Mutating a nanobody against a response regulator domain

A phenylalanine sits in a target loop between two prolines, beside a helical surface of leucines and charged side chains. This is the nanobody's site on a response regulatory domain-containing protein from Acidobacteriota. Models generate the structures and predict every outcome, so nothing here is measured.

Target: MESVRVLLVDDEAALLDLLKKYLERLGYEVDACAAPEDAVACFDADPKRYAVVLTDLTLPGMNGEQLLEHMMGRNPALRAIITSGYPYVPRSKNIVFLQKPFLPKMLAEAIGKVVKKPGA

Starting nanobody: QVQLQESGGGLVQAGDSLRLSCAASGRTFNIVIMGWFRQAPGKEREFVAGIDWDDGSTHYADFVKGRFTISRDNVKNTVYLQMNSLKPEDTAVYYCAALWFGTDPDHPGPSLYWGQGTQVTVSS

In silico complex, binder last:
Amino acid sequence: MESVRVLLVDDEAALLDLLKKYLERLGYEVDACAAPEDAVACFDADPKRYAVVLTDLTLPGMNGEQLLEHMMGRNPALRAIITSGYPYVPRSKNIVFLQKPFLPKMLAEAIGKVVKKPGA
Amino acid sequence: QVQLQESGGGLVQAGDSLRLSCAASGRTFNIVIMGWFRQAPGKEREFVAGIDWDDGSTHYADFVKGRFTISRDNVKNTVYLQMNSLKPEDTAVYYCAALWFGTDPDHPGPSLYWGQGTQVTVSS
């Protein structure tokens, strides 16, 4: 069974814990980072490891957009999902935006669509 | 939009058991996972156990080591934490939490709802 690996970034640690468990139930492998610095370190260790990066736009220090700019500089083919309570227009076709609030199946569908189009 | 009410905490001796309850009310339709976190004095809040709302799959922190069991009553929207073989290091405030994906703009999901906590004290 091949598993898809997700990098999950959000500054609320308890939320990360439960979101990670939810995504793992859907069949994904998940690395979860509460700080953008940790996410950068995790990503830079193997920039092709993740099928998708899922990040909140609002993070302390380096926001989710800056985080994705760094990661896409390392891996231009990276696919990502940004979440925010505010409107956001992605700068890249590789970024999907999910405006909060959204239903669990909207998140699952967004991830599924992203991973079904690798290298196409 | 969701209220969580814990009960069942108390003072017990090492080796005893306790059962915590967390009743969810309000707009519970959007809950995805319910679970328990705990916070001991001087420590960060840590995950203890969780249960998926739709299929009942359970999750446990490694330190639980089979001593705790999470379950739910589908009719009452209540989760339980059965705590057996309690140790002094289990002393903490136990918080019920719900991962919520609501459509309410005032509380945009995904986010957590928290109970007020229930104290568990295990004396040697």
């Amino acid at each position: 069974m091949e598993s898809v690996r997700v990098l999950l970034v959000d500054d609320e640690a308890a939320l990360l814990d439960l979101l990670k468990k939810y995504l793992e139930r859907l069949g994904y492998e998940v690395d979860a980072c509460a700080a953008p610095e940790d996410a950068v370190a995790c990503f830079d260790a193997d920039p092709k490891r993740y099928a998708v990066v899922l990040t909140d736009l609002t993070l302390p220090g380096m926001n989710g957009e800056q985080l994705l700019e760094h990661m896409m500089g390392r891996n231009p083919a990276l696919r990502a999902i940004i979440t925010s309570g505010y409107p956001y227009v992605p700068r890249s076709k590789n970024i999907v935006f999910l405006q909060k609030p959204f239903l669990p199946k909207m998140l699952a569908e967004a991830i599924g669509k992203v991973v079904k189009k690798p290298g196409a | 939009q969701v209220q969580l009410q814990e009960s069942g905490g108390g003072l017990v001796q090492a080796g005893d058991s306790l059962r915590l309850s967390c009743a969810a009310s309000g707009r519970t339709f959007n809950i995805v996972i319910m679970g328990w976190f705990r916070q001991a004095p001087g420590k960060e809040r840590e995950f203890v156990a969780g249960i998926d709302w739709d299929d009942g799959s359970t999750h446990y922190a490694d330190f639980v080591k089979g001593r705790f069991t999470i379950s739910r009553d589908n009719v009452k929207n209540t989760v339980y934490l059965q705590m057996n073989s309690l140790k002094p290091e289990d002393t903490a405030v136990y918080y019920c939490a719900a991962l919520w994906f609501g459509t309410d703009p005032d509380h945009p999901g995904p986010s957590l709802y928290w109970g007020q906590g229930t104290q568990v004290t295990v004396s040697s």

Numbering runs sequentially along each chain, without an antibody scheme. All mutations are in the nanobody, and each variant is built on and compared with the working design, the best so far.

What does T103W do in CDR3? The variant ranks far worse. The threonine only grazes target P101 and L103, and with tryptophan the nanobody has no reliable placement. The large ring may not fit this edge.

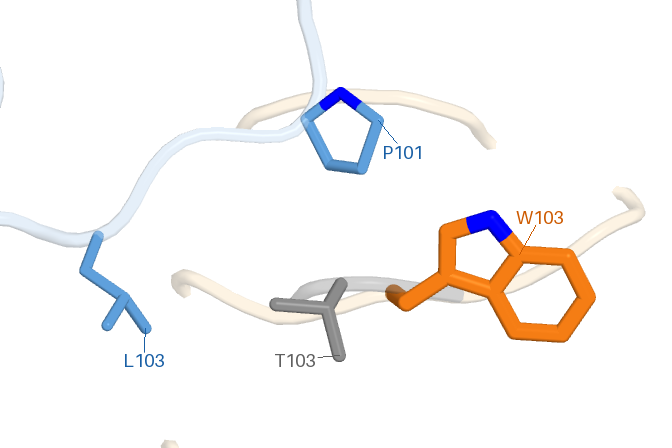
T103W near target P101 and L103, with the old side chain gray, the new one orange and target residues blue. Dashes in these pictures mark polar contacts in a single prediction; the description keeps to bonds found in a majority of the models.

How does G109F, also in CDR3, fare? Computed binding goes down. The glycine lies lightly against target K100, P101 and F102, and phenylalanine leaves the pose uncertain. A side chain may crowd the two loops or restrict the nanobody's backbone.

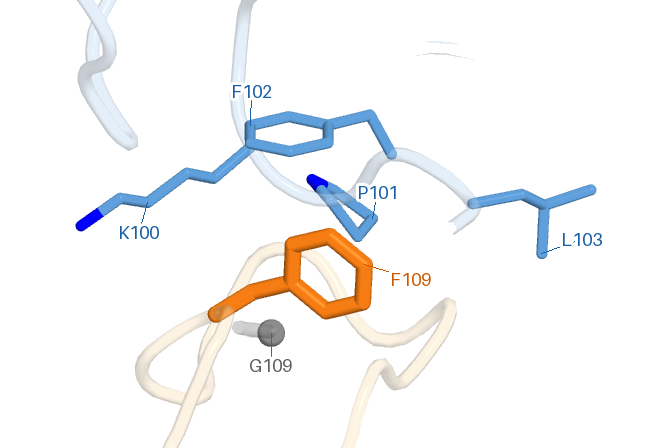
G109F beside target K100, P101, F102 and L103.

What happens with D52Y and D54T in CDR2, plus F101I in CDR3? Predicted binding falls sharply. Both aspartates form salt bridges with target R25, while the phenylalanine nestles among target L19, F102, L103, P104 and L107. The variant gives up both charges and the ring and has no dependable pose, but the blame cannot be divided.

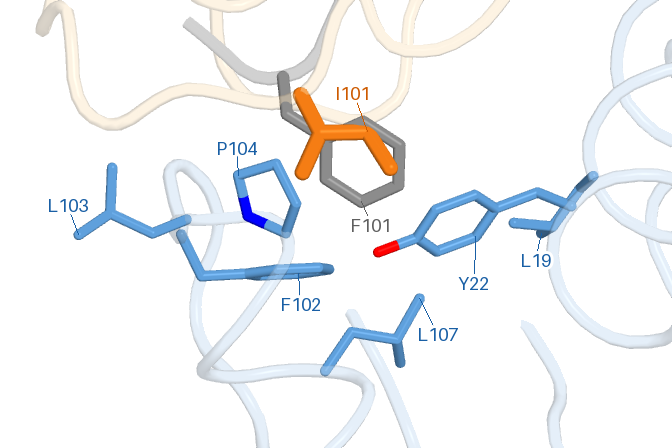
F101I among target L19, Y22, F102, L103, P104 and L107.

What about F101H, G102V and P110I together? This variant ranks far worse, with its placement unresolved. Histidine brings polarity to the phenylalanine's greasy pocket, valine replaces a glycine skimming target P101, and isoleucine replaces a proline resting on target K100 and F102. Any could contribute.

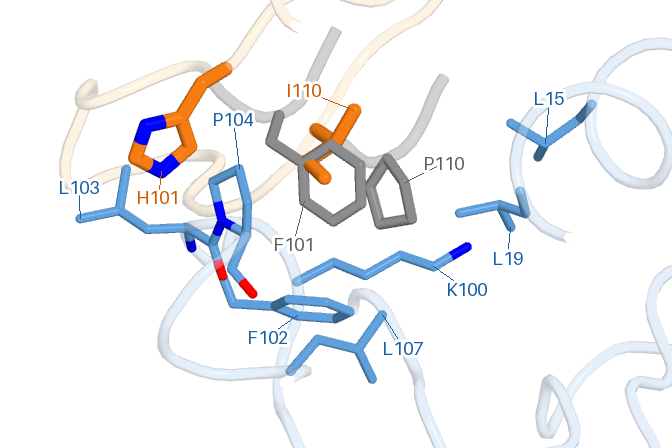
P110I and F101H laid onto the earlier pose, near target K100, F102, L103 and P104.

What does P110G do alone? It is predicted to bind much worse, and no clear pose emerges. Glycine removes the ring that meets target K100 and F102 and frees the backbone, so the proline probably supplies both packing and loop shape.

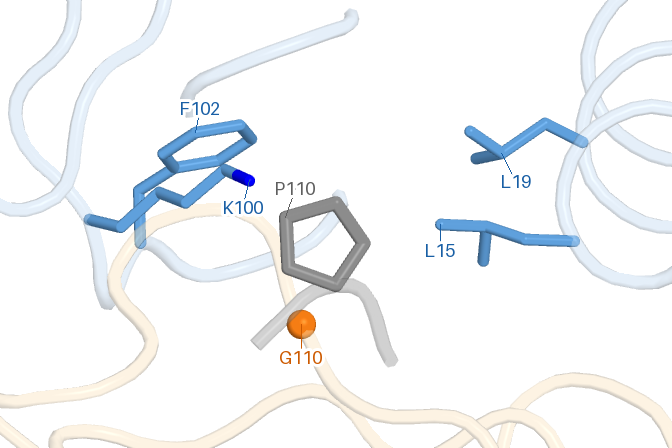
P110G laid onto the earlier pose, with target L15, L19, K100 and F102.

How do D52S, L99I and S111R fare together? Computed binding drops steeply, and the docking becomes uncertain. The variant removes a salt bridge to target R25, reshapes the leucine touching target L18 and L19, and puts a long, charged arginine where serine brushes target L15. None is isolated as the cause.

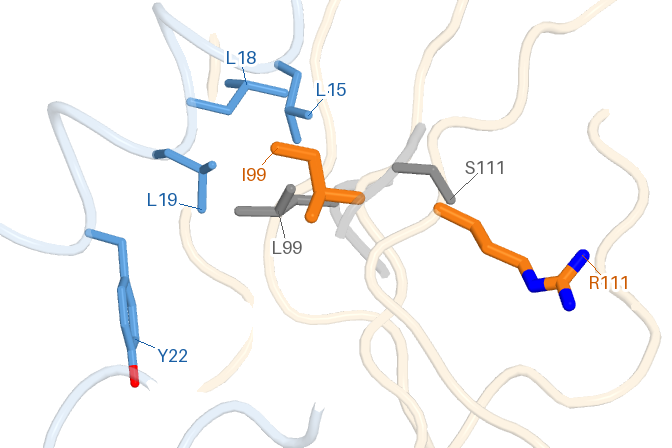
L99I and S111R near target L15, L18, L19 and Y22.

What follows from F101L alone? The variant ranks far worse and cannot be placed reliably. Leucine is still hydrophobic, so greasiness alone seems insufficient. The pocket between target L19 and L107 probably suits phenylalanine's reach and flat shape.

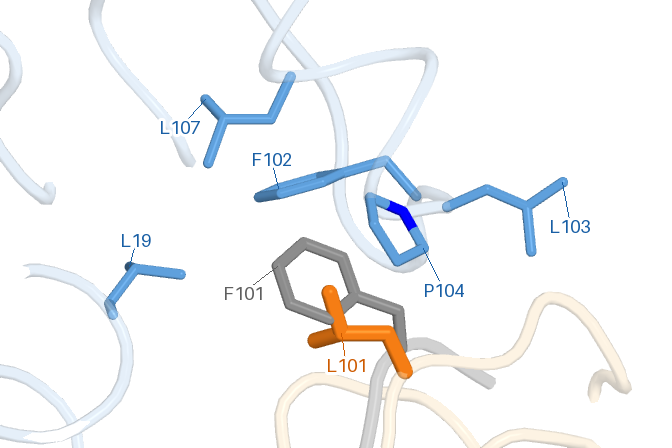
F101L among target L19, F102, L103, P104 and L107.

And I33L in CDR1, paired with P110T? Predicted binding is much weaker, with no settled pose. The isoleucine lies against target L18, K21 and Y22, and leucine shifts its branch point. Losing the proline at target K100 and F102 could suffice, as P110G suggests, though I33L is not tested alone.

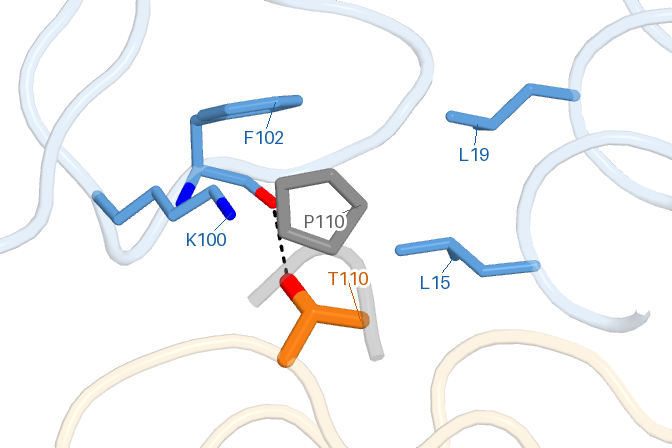
P110T with target L15, L19, K100 and F102.

What comes of G102N with G109D? The pair ranks far worse and leaves the binding geometry in doubt. Both glycines sit near target P101, and polar side chains may crowd that loop or limit how CDR3 bends. Even with target K100 nearby, the new acid brings no evident rescue.

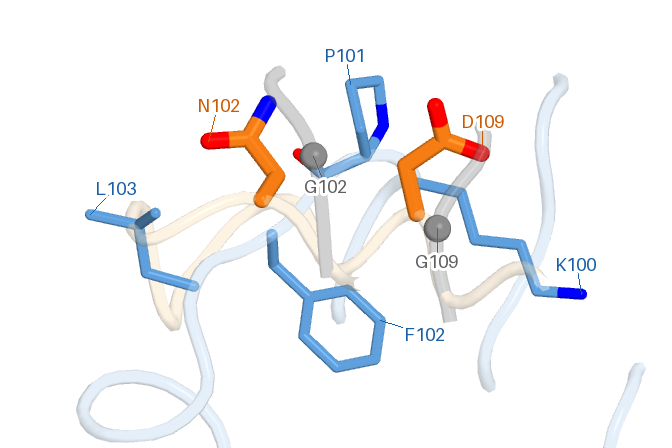
G109D and G102N laid onto the earlier pose, beside target K100, P101, F102 and L103.

What is the effect of L99S in CDR3? Computed binding goes far down, and the pose is unreliable. Small, polar serine probably cannot cover target L18 and L19 as leucine does.

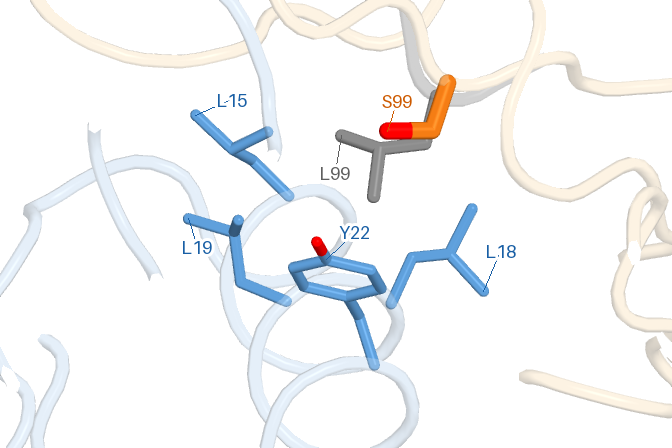
L99S laid onto the earlier pose, facing target L15, L18, L19 and Y22.

How does the combination of N30F, P108E and G109I do? It is predicted to bind far worse, with no trustworthy placement. The CDR1 asparagine only glances off target L103, whereas the proline leans on target K100 and P101. Losing that proline or the neighboring glycine could disturb CDR3, but the effects are not separated.

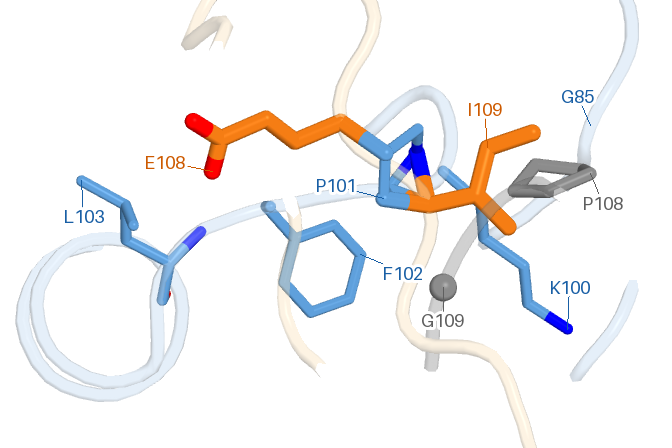
G109I and P108E near target G85, K100, P101, F102 and L103.

What does G109H do by itself? It ranks far worse, without a clear pose. Aromatic, acidic, branched and polar replacements have now all appeared in poorer variants, suggesting that this spot beside target K100 to F102 needs glycine's small size or flexibility.

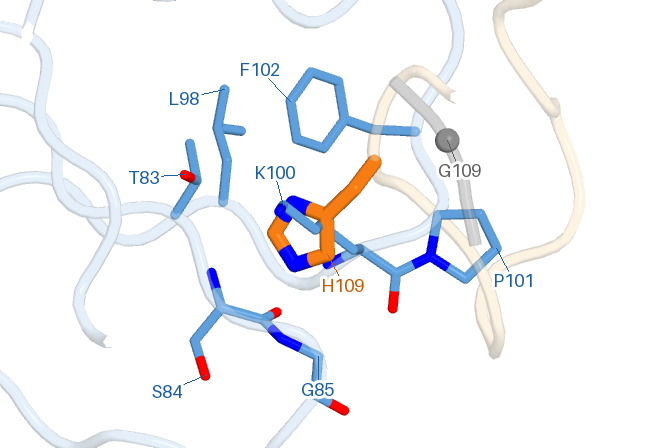
G109H laid onto the earlier pose, with target residues including G85, K100, P101 and F102.

What happens when I33M, D52F and T103D come together? Computed binding goes up, and this becomes the working design. Methionine keeps contact with target L18 and K21 but leaves Y22. Phenylalanine trades a salt bridge for packing against target Y22 and R25, plausibly because a ring suits both tyrosine and arginine's flat end. Aspartate settles against target P101, while nanobody V32 loses touch with target P104. No single mutation can take the credit.

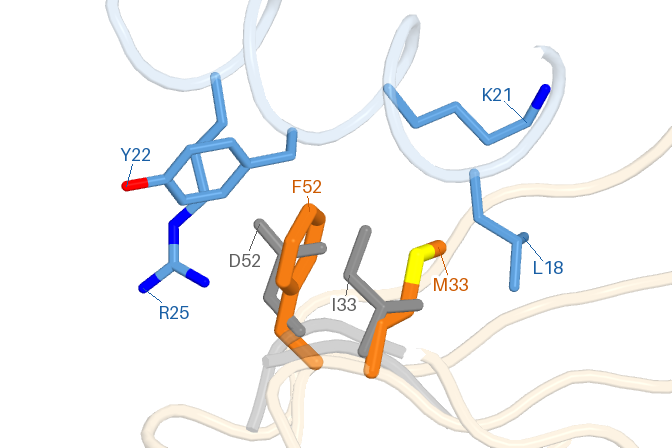
I33M and D52F with target L18, K21, Y22 and R25.

What does H107N do in CDR3? The variant ranks better, and the mutation is carried forward. Neither side chain touches the target steadily, so contacts do not explain the gain. An effect on loop shape is possible.

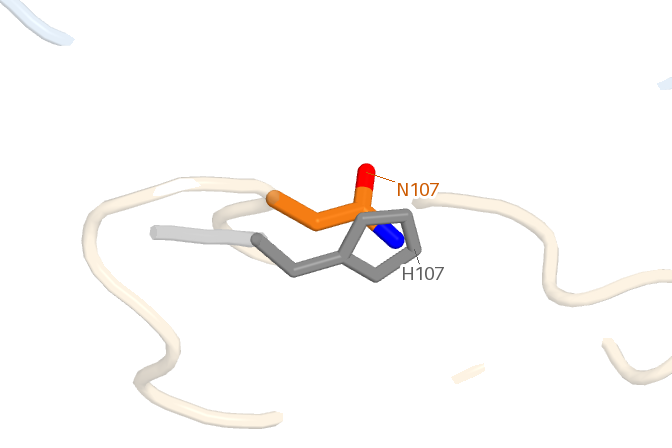
H107N, with no target residue close enough to be drawn.

How do F52Y and F101W fare as a pair? Predicted binding falls sharply, so the working design stays. Tyrosine hydrogen-bonds to the backbone of target K21 and keeps R25, but loses Y22. Tryptophan keeps the phenylalanine's partners, adds target L19 and Y22, and hydrogen-bonds to the backbone of target F102. Nanobody P110 gains target L19, while nanobody F37 loses target D17. These mostly richer contacts do not explain the drop, though strain from a larger side chain might.

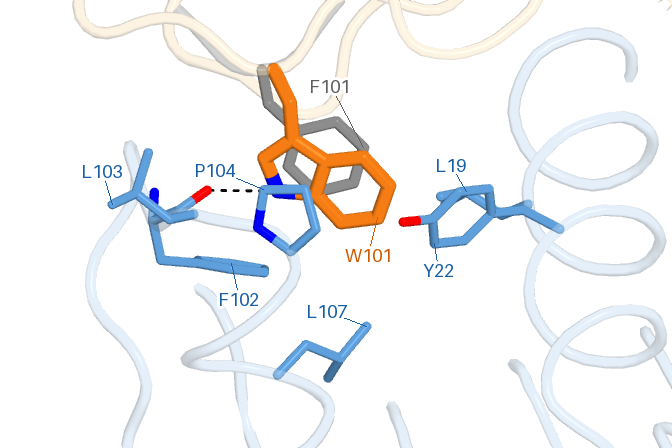
F101W among target L19, Y22, F102, L103, P104 and L107.

What about M34V in CDR1 with D55I in CDR2? The variant is predicted to bind better, and both mutations are kept. Position 34 has no steady target contact before or after. Isoleucine replaces a salt bridge to target R25 with packing, which arginine's long side chain can support. Nanobody F52 also reaches target K21, and G109 gains a backbone-to-backbone hydrogen bond with target F102. Either mutation could be responsible.

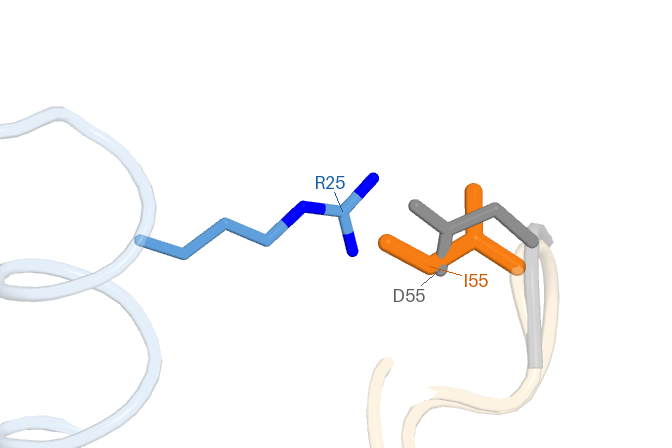
D55I beside target R25.

This variant is the best overall. It carries I33M, M34V, D52F, D55I, T103D and H107N, ranks far better than the start, and has a confidently predicted interface.

Final nanobody: QVQLQESGGGLVQAGDSLRLSCAASGRTFNIVMVGWFRQAPGKEREFVAGIFWDIGSTHYADFVKGRFTISRDNVKNTVYLQMNSLKPEDTAVYYCAALWFGDDPDNPGPSLYWGQGTQVTVSS

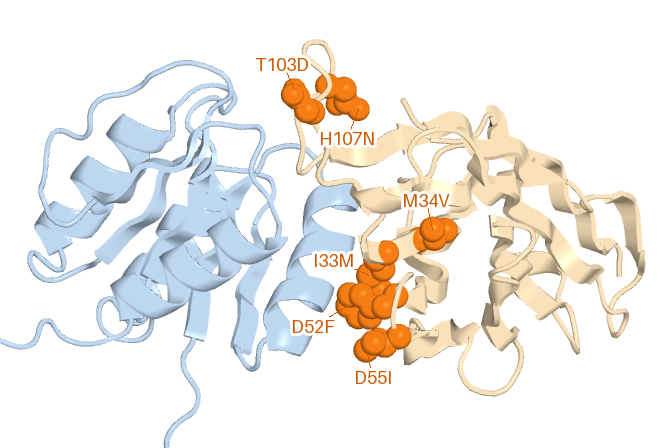
The final complex, with the target pale blue, the nanobody pale orange and side chains that differ from the start as orange spheres.

For this target, the predictions favor a CDR3 with phenylalanine at 101 against target F102, L103, P104 and L107, and leucine at 99 over target L18 and L19. They favor proline at 110 and glycine at 109, whose backbone meets that of target F102. Nanobody P108 and D103 adjoin target P101, and asparagine is preferred to histidine at 107.

Along the target helix, the favored design uses hydrophobic M33, F37, F47, L112 and W114 to cover the stretch from target A14 to K21. Around target R25, it combines packing from F52 and I55 with one salt bridge from D54, though these choices are not tested singly.

The predictions argue against tryptophan at 103, a small polar residue at 99, and replacing nanobody F101, G109 or P110. They also show that extra contacts need not make a design rank better.